Side-chain edits in a minibinder against a NADAR domain protein

A lone tryptophan, set in a loop amid arginines and lysines, is the most distinctive residue of the site examined here. The target is a NADAR domain-containing protein from a marine sediment metagenome, possibly one domain of a longer chain, and the binder is a helical miniprotein of 88 residues. All structures and binding effects described here are inferred by computation, not observed in experiments.

Target sequence: MIGPFRGKYRFLSNFWSCSVLYEGITYPSAEHAYQAAKTIDPQQRLLISQNCPTPGDAKRMGRTLTLRKDWDTMKLLVMKNVVRCKFTQNQTLRNKLILTGSEELIEVNTWRDIFWGIYQGKGQNHLGKLLMLVRSELQKVRNYHDNLSHRKS

Starting binder sequence: MTFEEVKALIRKIAKEMGVPVEDAAGGLTSKQRQEFAKRFVERQGLNEEYSNYLYNDLVDALAQSDYLEDLEEFFYQMYTKYKSEAEQ

Predicted starting complex, target first:
């Protein structure tokens, strides 16, 4: 079991600094991309990408947005796609995620998030579940390419 | 450090920086969060690797916590974890 996403496992956190190209805009973290997706206004998305130096700033700006009407039904799909972008677009992160093997990934936190993670033993751990799903997708792609390499002579 | 000593250090750093201690939970700018974490970490005597782990975790918690008591608990937990790991 891996969690909380701290220390050498901090790369699993949405707060990890990395380029994430999502829906036409490059963000400095998965958190930036996720928070920007709360609005359909492209100018507000661009402001989050350019005017939030840290993921914490992006999260705070996200609290001020007028949420798109479908946000509650879309937020899981949005996070899934953002996480997929993060780990498919960044080779070092992709390799690190694959190297976690089959370990259970649990977003243990102390800021009372029971939807994306686990707080005081309670929560749904949706972020951890999405990370394990994306890890599985990446492991399948690696296995396919490994099989093609072994067929070459 | 004990939990009470961690809480005292948090208050000392807030005083040094001229901010109310309650502002540590959601009231600091990005530069202030970085400075707060730096001041806490540099007093712990950790090597570079564990200092970086602690620093990054504290900066992230300062950005995400809405309550001082949650922040105090997190600072203590991560300090204790990395101090123990560095001694092994």
């Amino acid at each position: 079991m891996i969690g909380p996403f701290r220390g050498k496992y901090r790369f699993l956190s949405n707060f990890w600094s990395c380029s994430v190209l999502y829906e036409g805009i490059t963000y400095p973290s998965a958190e930036h991309a996720y928070q920007a997706a709360k609005t359909i206004d492209p100018q507000q998305r661009l402001l989050i990408s350019q005017n939030c130096p840290t993921p914490g700033d992006a999260k705070r700006m996200g609290r001020t947005l007028t949420l798109r009407k479908d946000w509650d039904t879309m937020k899981l799909l949005v996070m899934k796609n953002v996480v997929r972008c993060k780990f498919t677009q960044n080779q070092t992160l992709r390799n690190k995620l694959i190297l976690t093997g089959s370990e259970e990934l649990i977003e243990v936190n102390t800021w009372r998030d029971i939807f994306w993670g686990i707080y005081q033993g309670k929560g749904q751990n949706h972020l951890g579940k999405l990370l394990m799903l994306v890890r599985s997708e990446l492991q399948k792609v690696r296995n396919y390419h490994d099989n093609l390499s072994h067929r070459k002579s | 450090m004990t939990f009470e000593e961690v809480k005292a250090l948090i208050r000392k750093i807030a005083k040094e920086m001229g901010v109310p201690v309650e502002d540590a939970a959601g009231g600091l700018t990005s530069k202030q969060r970085q400075e707060f974490a730096k001041r806490f970490v540099e007093r712990q005597g950790l090597n570079e690797e564990y200092s970086n782990y602690l620093y990054n975790d504290l900066v992230d918690a300062l950005a995400q916590s809405d309550y001082l008591e949650d922040l105090e608990e997190f600072f203590y937990q991560m300090y204790t974890k990395y101090k123990s790991e560095a001694e092994q």

In the starting design, the binder's third helix lies across target Arg6, Gly7, Lys8, Arg10, Phe15 and the tryptophan, Trp111. Its fourth helix and the preceding loop reach target Arg6, Gly7, Arg63, Thr110 and Arg112, while its second helix meets target Thr54 and Asp57. Each variant is made from the best design so far and compared with it. Edits always refer to binder residues.

Per the model, the pair of edits Ala24 to Val and Ala63 to Gly probably enhances recognition of the target. Loop position 24 has no stable contact with the target before or after. Ala63, in the third helix, only grazes target Phe15 and Gly56, whereas the glycine forms a hydrogen bond from its backbone to target Arg60. Elsewhere, binder Asp57 gains a hydrogen bond to the backbone of target Gly7, and binder Gln64 loses one to target Lys59. The new bonds may explain the gain, although neither edit is tested alone. Both edits are carried forward.

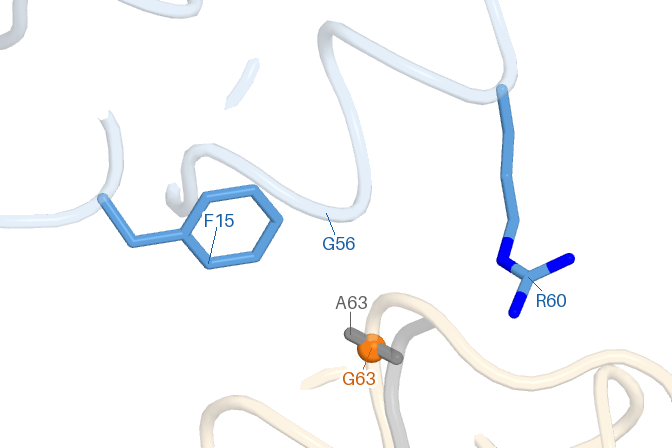
Ala63 to Gly near target Phe15, Gly56 and Arg60, with the old side chain in gray, the new one in orange and target residues in blue. Each close-up shows one of several predicted models, with close polar atoms joined by dashes; the description keeps to bonds found in a majority of the models.

In our computational screen, Asp60 to Leu with Tyr82 to Trp is predicted to weaken binding greatly, and the variant has no reliable placement on the target. Binder Asp60, in the third helix, forms salt bridges with target Arg6 and Arg10 and rests against Phe15. Leucine could keep the nonpolar contact but cannot balance either charge. Tryptophan, in turn, lacks the hydroxyl with which Tyr82, in the fourth helix, can bond to the backbone of target Gly7. Either loss could be responsible, and neither edit is kept.

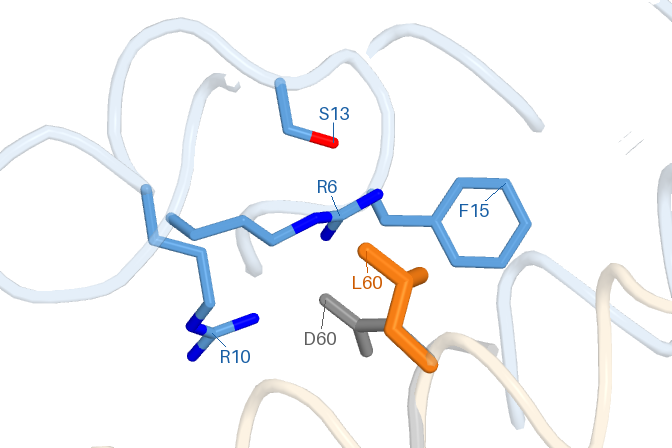
Asp60 to Leu near target Arg6, Arg10, Ser13 and Phe15, with the variant laid onto the earlier design's pose.

Introducing Tyr53 to Gln and Gln64 to Leu is expected to lower binding sharply, leaving the position of the binder uncertain. Both residues belong to the third helix. Tyr53 lies against target Gly7 and Lys8, while Gln64 sits against target Phe15 and Trp111 and hydrogen bonds to the latter. The variant gives up a flat ring at one position and a polar amide at the other, and the two effects cannot be separated. It is set aside.

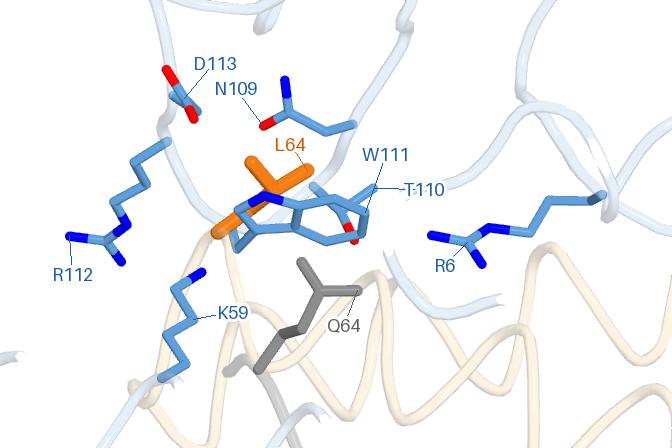
Gln64 to Leu near target Arg6, Lys59 and the stretch from Asn109 to Asp113, with the variant laid onto the earlier design's pose.

Predicted binding of the variant with Arg33 to Ile is far worse than that of the best design so far. Arg33, in the second helix, donates a hydrogen bond to target Thr54 and pairs with target Asp57, an acidic residue in a largely basic site. A short, nonpolar isoleucine can do neither, which probably explains why no dependable complex emerges. The arginine stays.

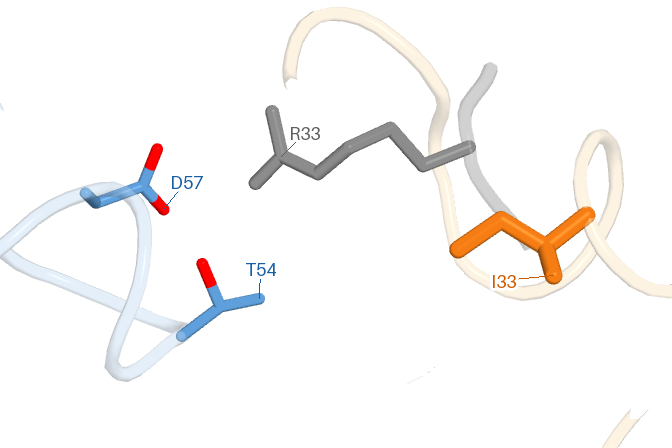
Arg33 to Ile, shown with target Thr54 and Asp57.

Binding after Gly26 to Gln and Asn56 to Tyr is predicted to be stronger. Loop residue Gly26 brushes target Arg60, and the glutamine brushes both Arg60 and Arg63. In the third helix, Tyr56 lies against target Arg10 as the asparagine did, but its ring offers the broad face on which arginine often stacks. The backbones of binder Ala25 and Leu62 also gain hydrogen bonds to target Arg60, while binder Asp66 loses its salt bridge to that residue. The improvement may come from the ring, the new backbone bonds or both. The two edits are carried forward.

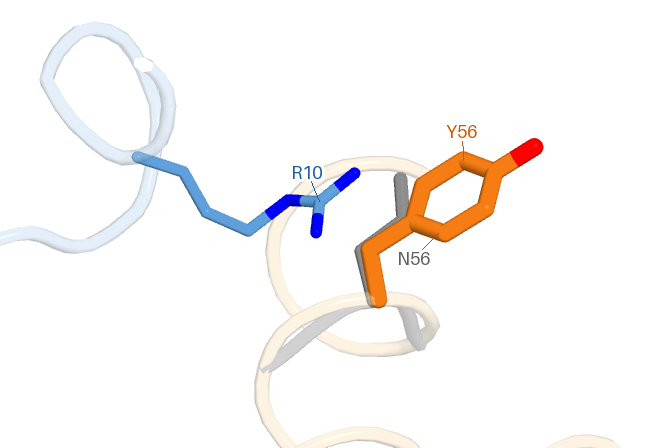
Asn56 to Tyr, shown with target Arg10.

Per the model, Arg33 to Tyr probably impairs recognition of the target severely, and no trustworthy arrangement of the two chains is found. Tyrosine is long and can donate a hydrogen bond, yet it has no positive charge to offer target Asp57. Together with the isoleucine result, this suggests that the charge and flexible reach of arginine matter beside target Thr54 and Asp57. The edit is dropped.

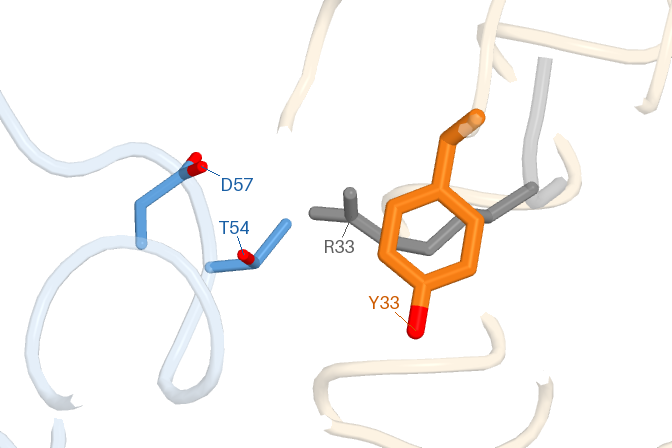
Arg33 to Tyr, shown with target Thr54 and Asp57.

In our computational screen, Ser30 to Asn with Tyr67 to Leu is predicted to weaken binding greatly, with no well-defined complex. Ser30, in the second helix, makes only glancing contact with target Pro53, Thr54 and Asp57. Tyr67, in the loop after the third helix, lies against target Arg112. Losing an aromatic partner for that arginine is a plausible cause, but a contribution from the asparagine cannot be excluded. Neither edit is retained.

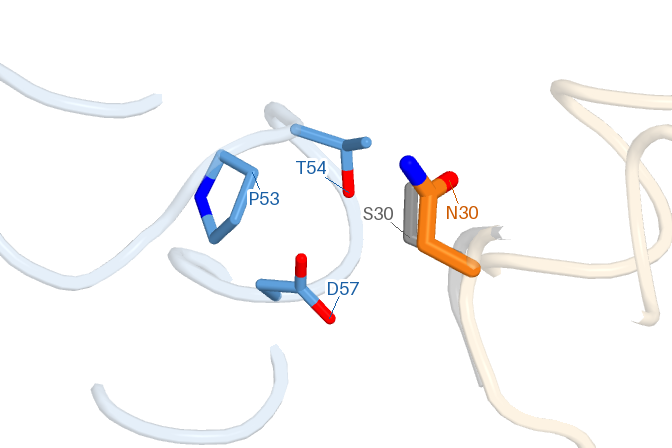
Ser30 to Asn, shown with target Pro53, Thr54 and Asp57.

Introducing Tyr53 to Phe and Asp60 to Phe is expected to lower binding sharply, and the binder cannot be placed with confidence. The first edit removes only a hydroxyl from the ring that covers target Gly7 and Lys8. The second puts a bulky, neutral group where a carboxylate paired with target Arg6 and Arg10, making it the likelier cause on chemical grounds. The variant is set aside.

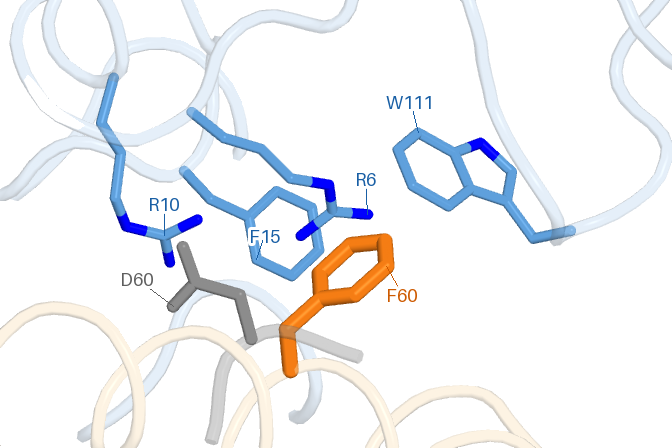
Asp60 to Phe, shown with target Arg6, Arg10, Phe15 and Trp111.

Predicted binding of the variant with Asp60 to Leu and Phe74 to Arg is far worse than that of the best design so far, again without a reliable pose. Phe74, in the fourth helix, rests against target Arg6 and Thr110. The variant thus removes a negative charge from beside target Arg6 and adds a positive one, which may well repel it. Every replacement of binder Asp60 has fared badly, though always in the company of another edit. Both edits are discarded.

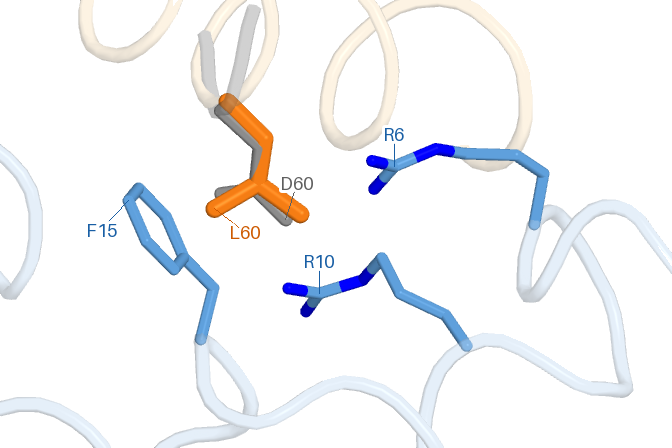
Asp60 to Leu near target Arg6, Arg10 and Phe15, with the variant laid onto the earlier design's pose.

Binding after Phe74 to Glu is predicted to be much stronger. Where the phenylalanine simply leaned on target Arg6 and Thr110, the glutamate forms a salt bridge with Arg6 and a hydrogen bond with Thr110, while staying in close contact with the threonine. Binder Asp70 also settles against target Arg112, and Gln64 exchanges a nonpolar contact with target Lys59 for a backbone hydrogen bond. This edit stands alone, so the gain belongs to it, probably because a carboxylate satisfies two polar neighbors that the ring merely covered. Glu74 is carried forward.

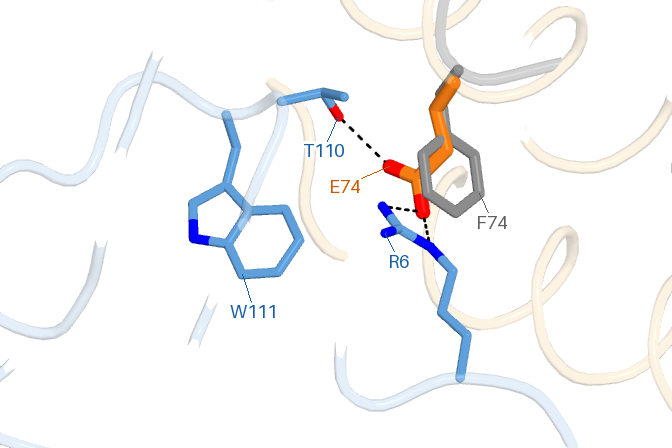
Phe74 to Glu, shown with target Arg6, Thr110 and Trp111.

Per the model, combining Leu62 to Trp with Asp66 to Tyr probably impairs recognition of the target severely. Leu62, in the third helix, only skims target Arg60, and the tryptophan bonds to it through the backbone. Loop residue Asp66 has a salt bridge with target Arg63, which tyrosine reduces to a faint contact. Hydrogen bonds from binder Ala25, Arg33 and Gln64 to target Arg60, Thr54 and Lys59, respectively, also disappear. The lost charge pair and a shift caused by the large rings may both contribute. Neither edit is kept.

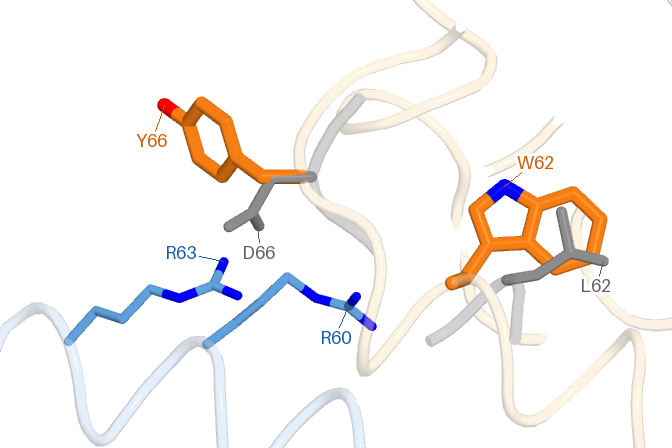
Leu62 to Trp and Asp66 to Tyr, shown with target Arg60 and Arg63.

In our computational screen, Gln26 to Glu with Tyr53 to Phe is predicted to leave binding about unchanged. The glutamate turns a marginal loop contact into a salt bridge with target Arg63, and Phe53 covers target Gly7 and Lys8 as the tyrosine did. Unless the two effects cancel, the hydroxyl is dispensable and the added salt bridge is worth little. This also points to position 60 as the problem in the earlier variant containing Phe53. The best design so far stays as it is.

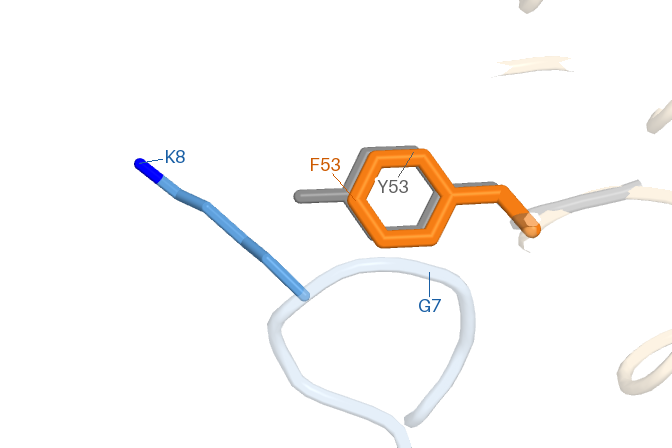
Tyr53 to Phe, shown with target Gly7 and Lys8.

Introducing Asp57 to Glu and Gly63 to Thr is expected to lower binding sharply. In the third helix, Glu57 keeps the aspartate's contact with target Arg6 and its bond to the Gly7 backbone, and also reaches Arg10. Thr63 presses against target Gly56 but lacks the glycine's backbone bond to target Arg60. Binder Arg33 and Gln64 lose their hydrogen bonds to target Thr54 and Lys59, and Tyr53 leaves target Lys8. Such scattered losses suggest that the helix is displaced, whether by the branched threonine or the longer acid. The variant is set aside.

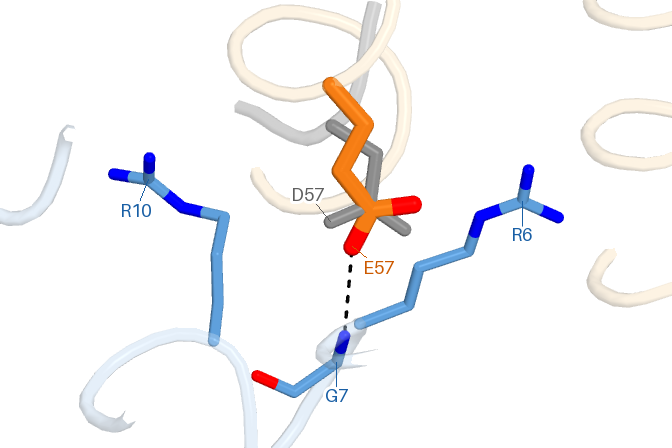
Binder Asp57 to Glu, shown with target Arg6, Gly7 and Arg10.

Predicted binding of the variant with Ala25 to Arg and Asp66 to Ser is far worse than that of the best design so far. The backbone bond from loop residue 25 to target Arg60 is lost, and the new arginine finds no lasting partner. Ser66 hardly reaches target Arg63, with which the aspartate formed a salt bridge, and Gln64 loses its backbone bond to target Lys59. Both edits make the binder more positive opposite a basic helix, a likely reason for the decline. Neither is retained.

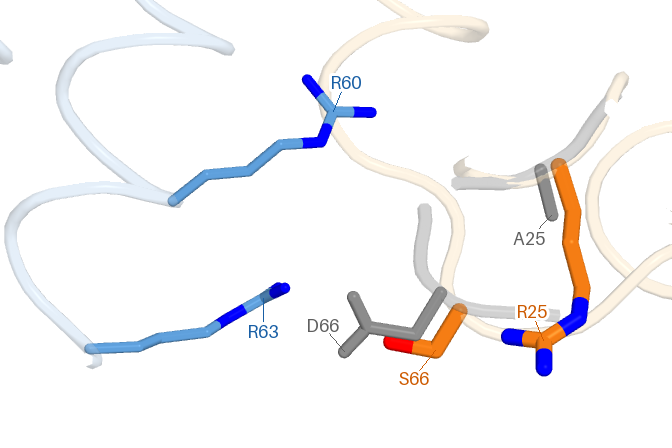
Ala25 to Arg and Asp66 to Ser, shown with target Arg60 and Arg63.

Binding after Gln64 to Asp is predicted to be much weaker. The aspartate keeps the contacts with target Phe15 and Trp111 and the backbone bond to Lys59, and even adds a salt bridge with that lysine. The contacts therefore do not explain the result. One possibility is that a short, charged side chain sheds its water at too great a cost beside aromatic rings, where a neutral amide fits comfortably. Gln64 stays.

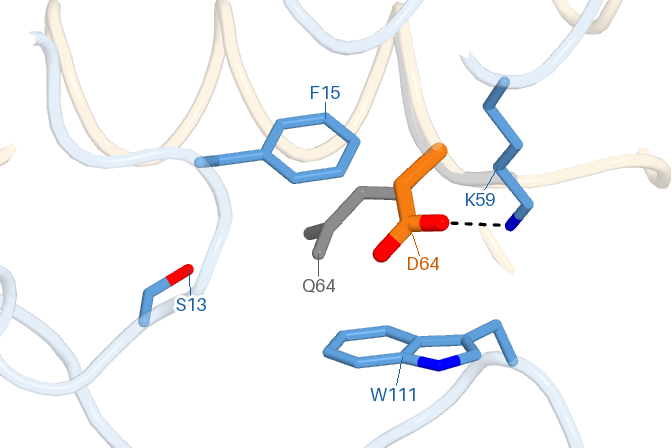
Gln64 to Asp, shown with target Ser13, Phe15, Lys59 and Trp111.

Per the model, the pair Glu74 to Phe and Met78 to Tyr probably impairs recognition of the target. Phe74 still touches target Arg6 and Thr110 but forfeits the salt bridge and hydrogen bond, and binder Asp70 loosens its contact with target Arg112. One helical turn away, Tyr78 keeps the methionine's contact with target Arg6 and extends to Pro4. That extra surface apparently does not make up for the glutamate, in agreement with the earlier single edit at position 74. Both edits are dropped.

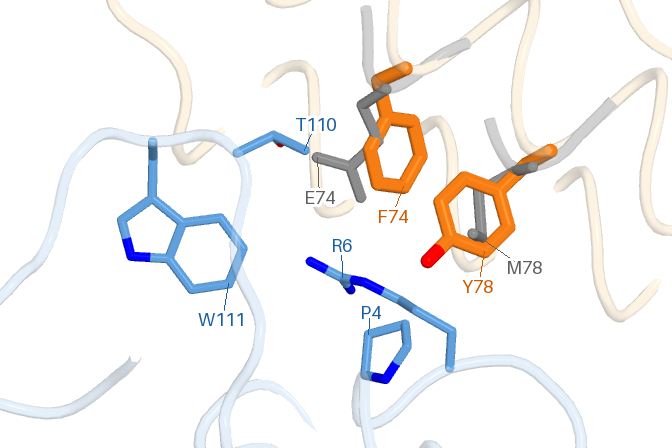
Glu74 to Phe and Met78 to Tyr, shown with target Pro4, Arg6, Thr110 and Trp111.

In our computational screen, Ser30 to Asp with Gly63 to Asn is predicted to leave binding about unchanged. Asp30 rests against target Thr54, which the serine only grazed. Asn63 retains the backbone bond to target Arg60, meets Phe15, and hydrogen bonds to Thr54 and the backbone of Gly56. Against these gains, binder Ala25 loses its bond to target Arg60, and Arg33 loses its links to target Thr54 and Asp57. The changes seem to offset one another, showing that position 63 can hold more than a glycine. The variant is not adopted.

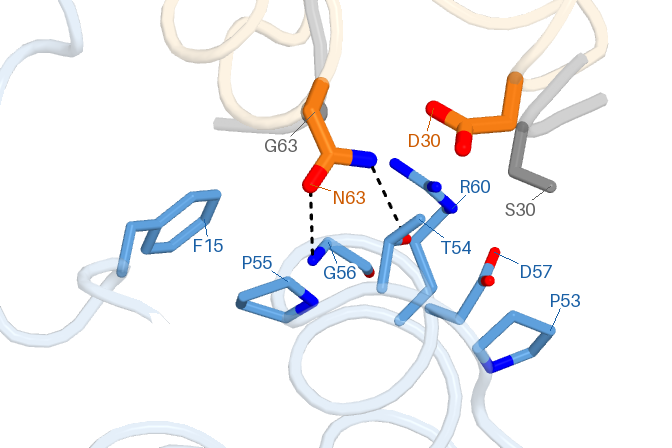
Gly63 to Asn and Ser30 to Asp, shown with target Phe15, Pro53, Thr54, Pro55, Gly56, Asp57 and Arg60.

The best design overall is the one obtained with Phe74 to Glu, which also carries Ala24 to Val, Gly26 to Gln, Asn56 to Tyr and Ala63 to Gly. It is predicted to bind far better than the starting design, and its interface is modelled with confidence.

Final binder sequence: MTFEEVKALIRKIAKEMGVPVEDVAQGLTSKQRQEFAKRFVERQGLNEEYSNYLYYDLVDALGQSDYLEDLEEEFYQMYTKYKSEAEQ

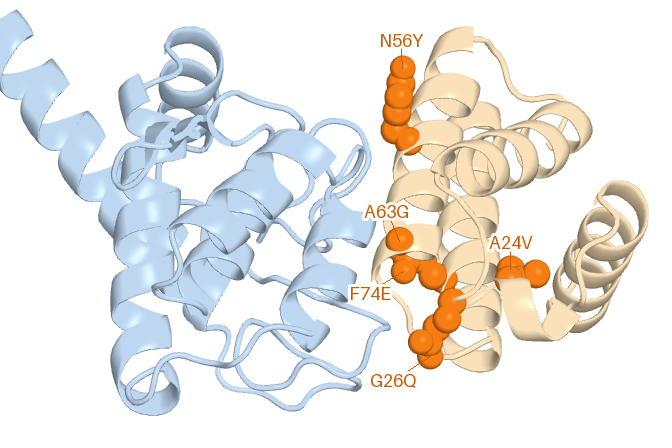
The whole final complex, with the target in pale blue, the binder in pale orange and the side chains that differ from the start as orange spheres.

The predictions favor a binder that meets this target's arginines with well-placed acids. The clearest case is Glu74, which engages target Arg6 and Thr110. Paired edits also support Asp60 opposite target Arg10 and Asp66 opposite target Arg63, while Glu69 and Asp70 pair with target Arg112 but are untested. At the acidic spot formed by target Asp57, binder Arg33 is favored over either neutral replacement, although its contacts can apparently be traded for others nearby.

Around these charges, the favored design places aromatic rings at binder position 53 over target Gly7 and Lys8, at 56 against target Arg10, and at 67 against target Arg112. It keeps a neutral glutamine at 64 beside target Phe15 and Trp111, bonds to the target Gly7 backbone through binder Asp57 and Tyr82, and uses glycine at 63, or possibly asparagine, to preserve a backbone bond to target Arg60. The predictions argue against neutralizing the acids at 60, 66 and 74, adding positive charge near the target's arginines, and putting aspartate at 64, and less directly against tryptophan at 62 or threonine at 63. An added salt bridge does not by itself ensure better predicted binding, as its value depends on where it sits.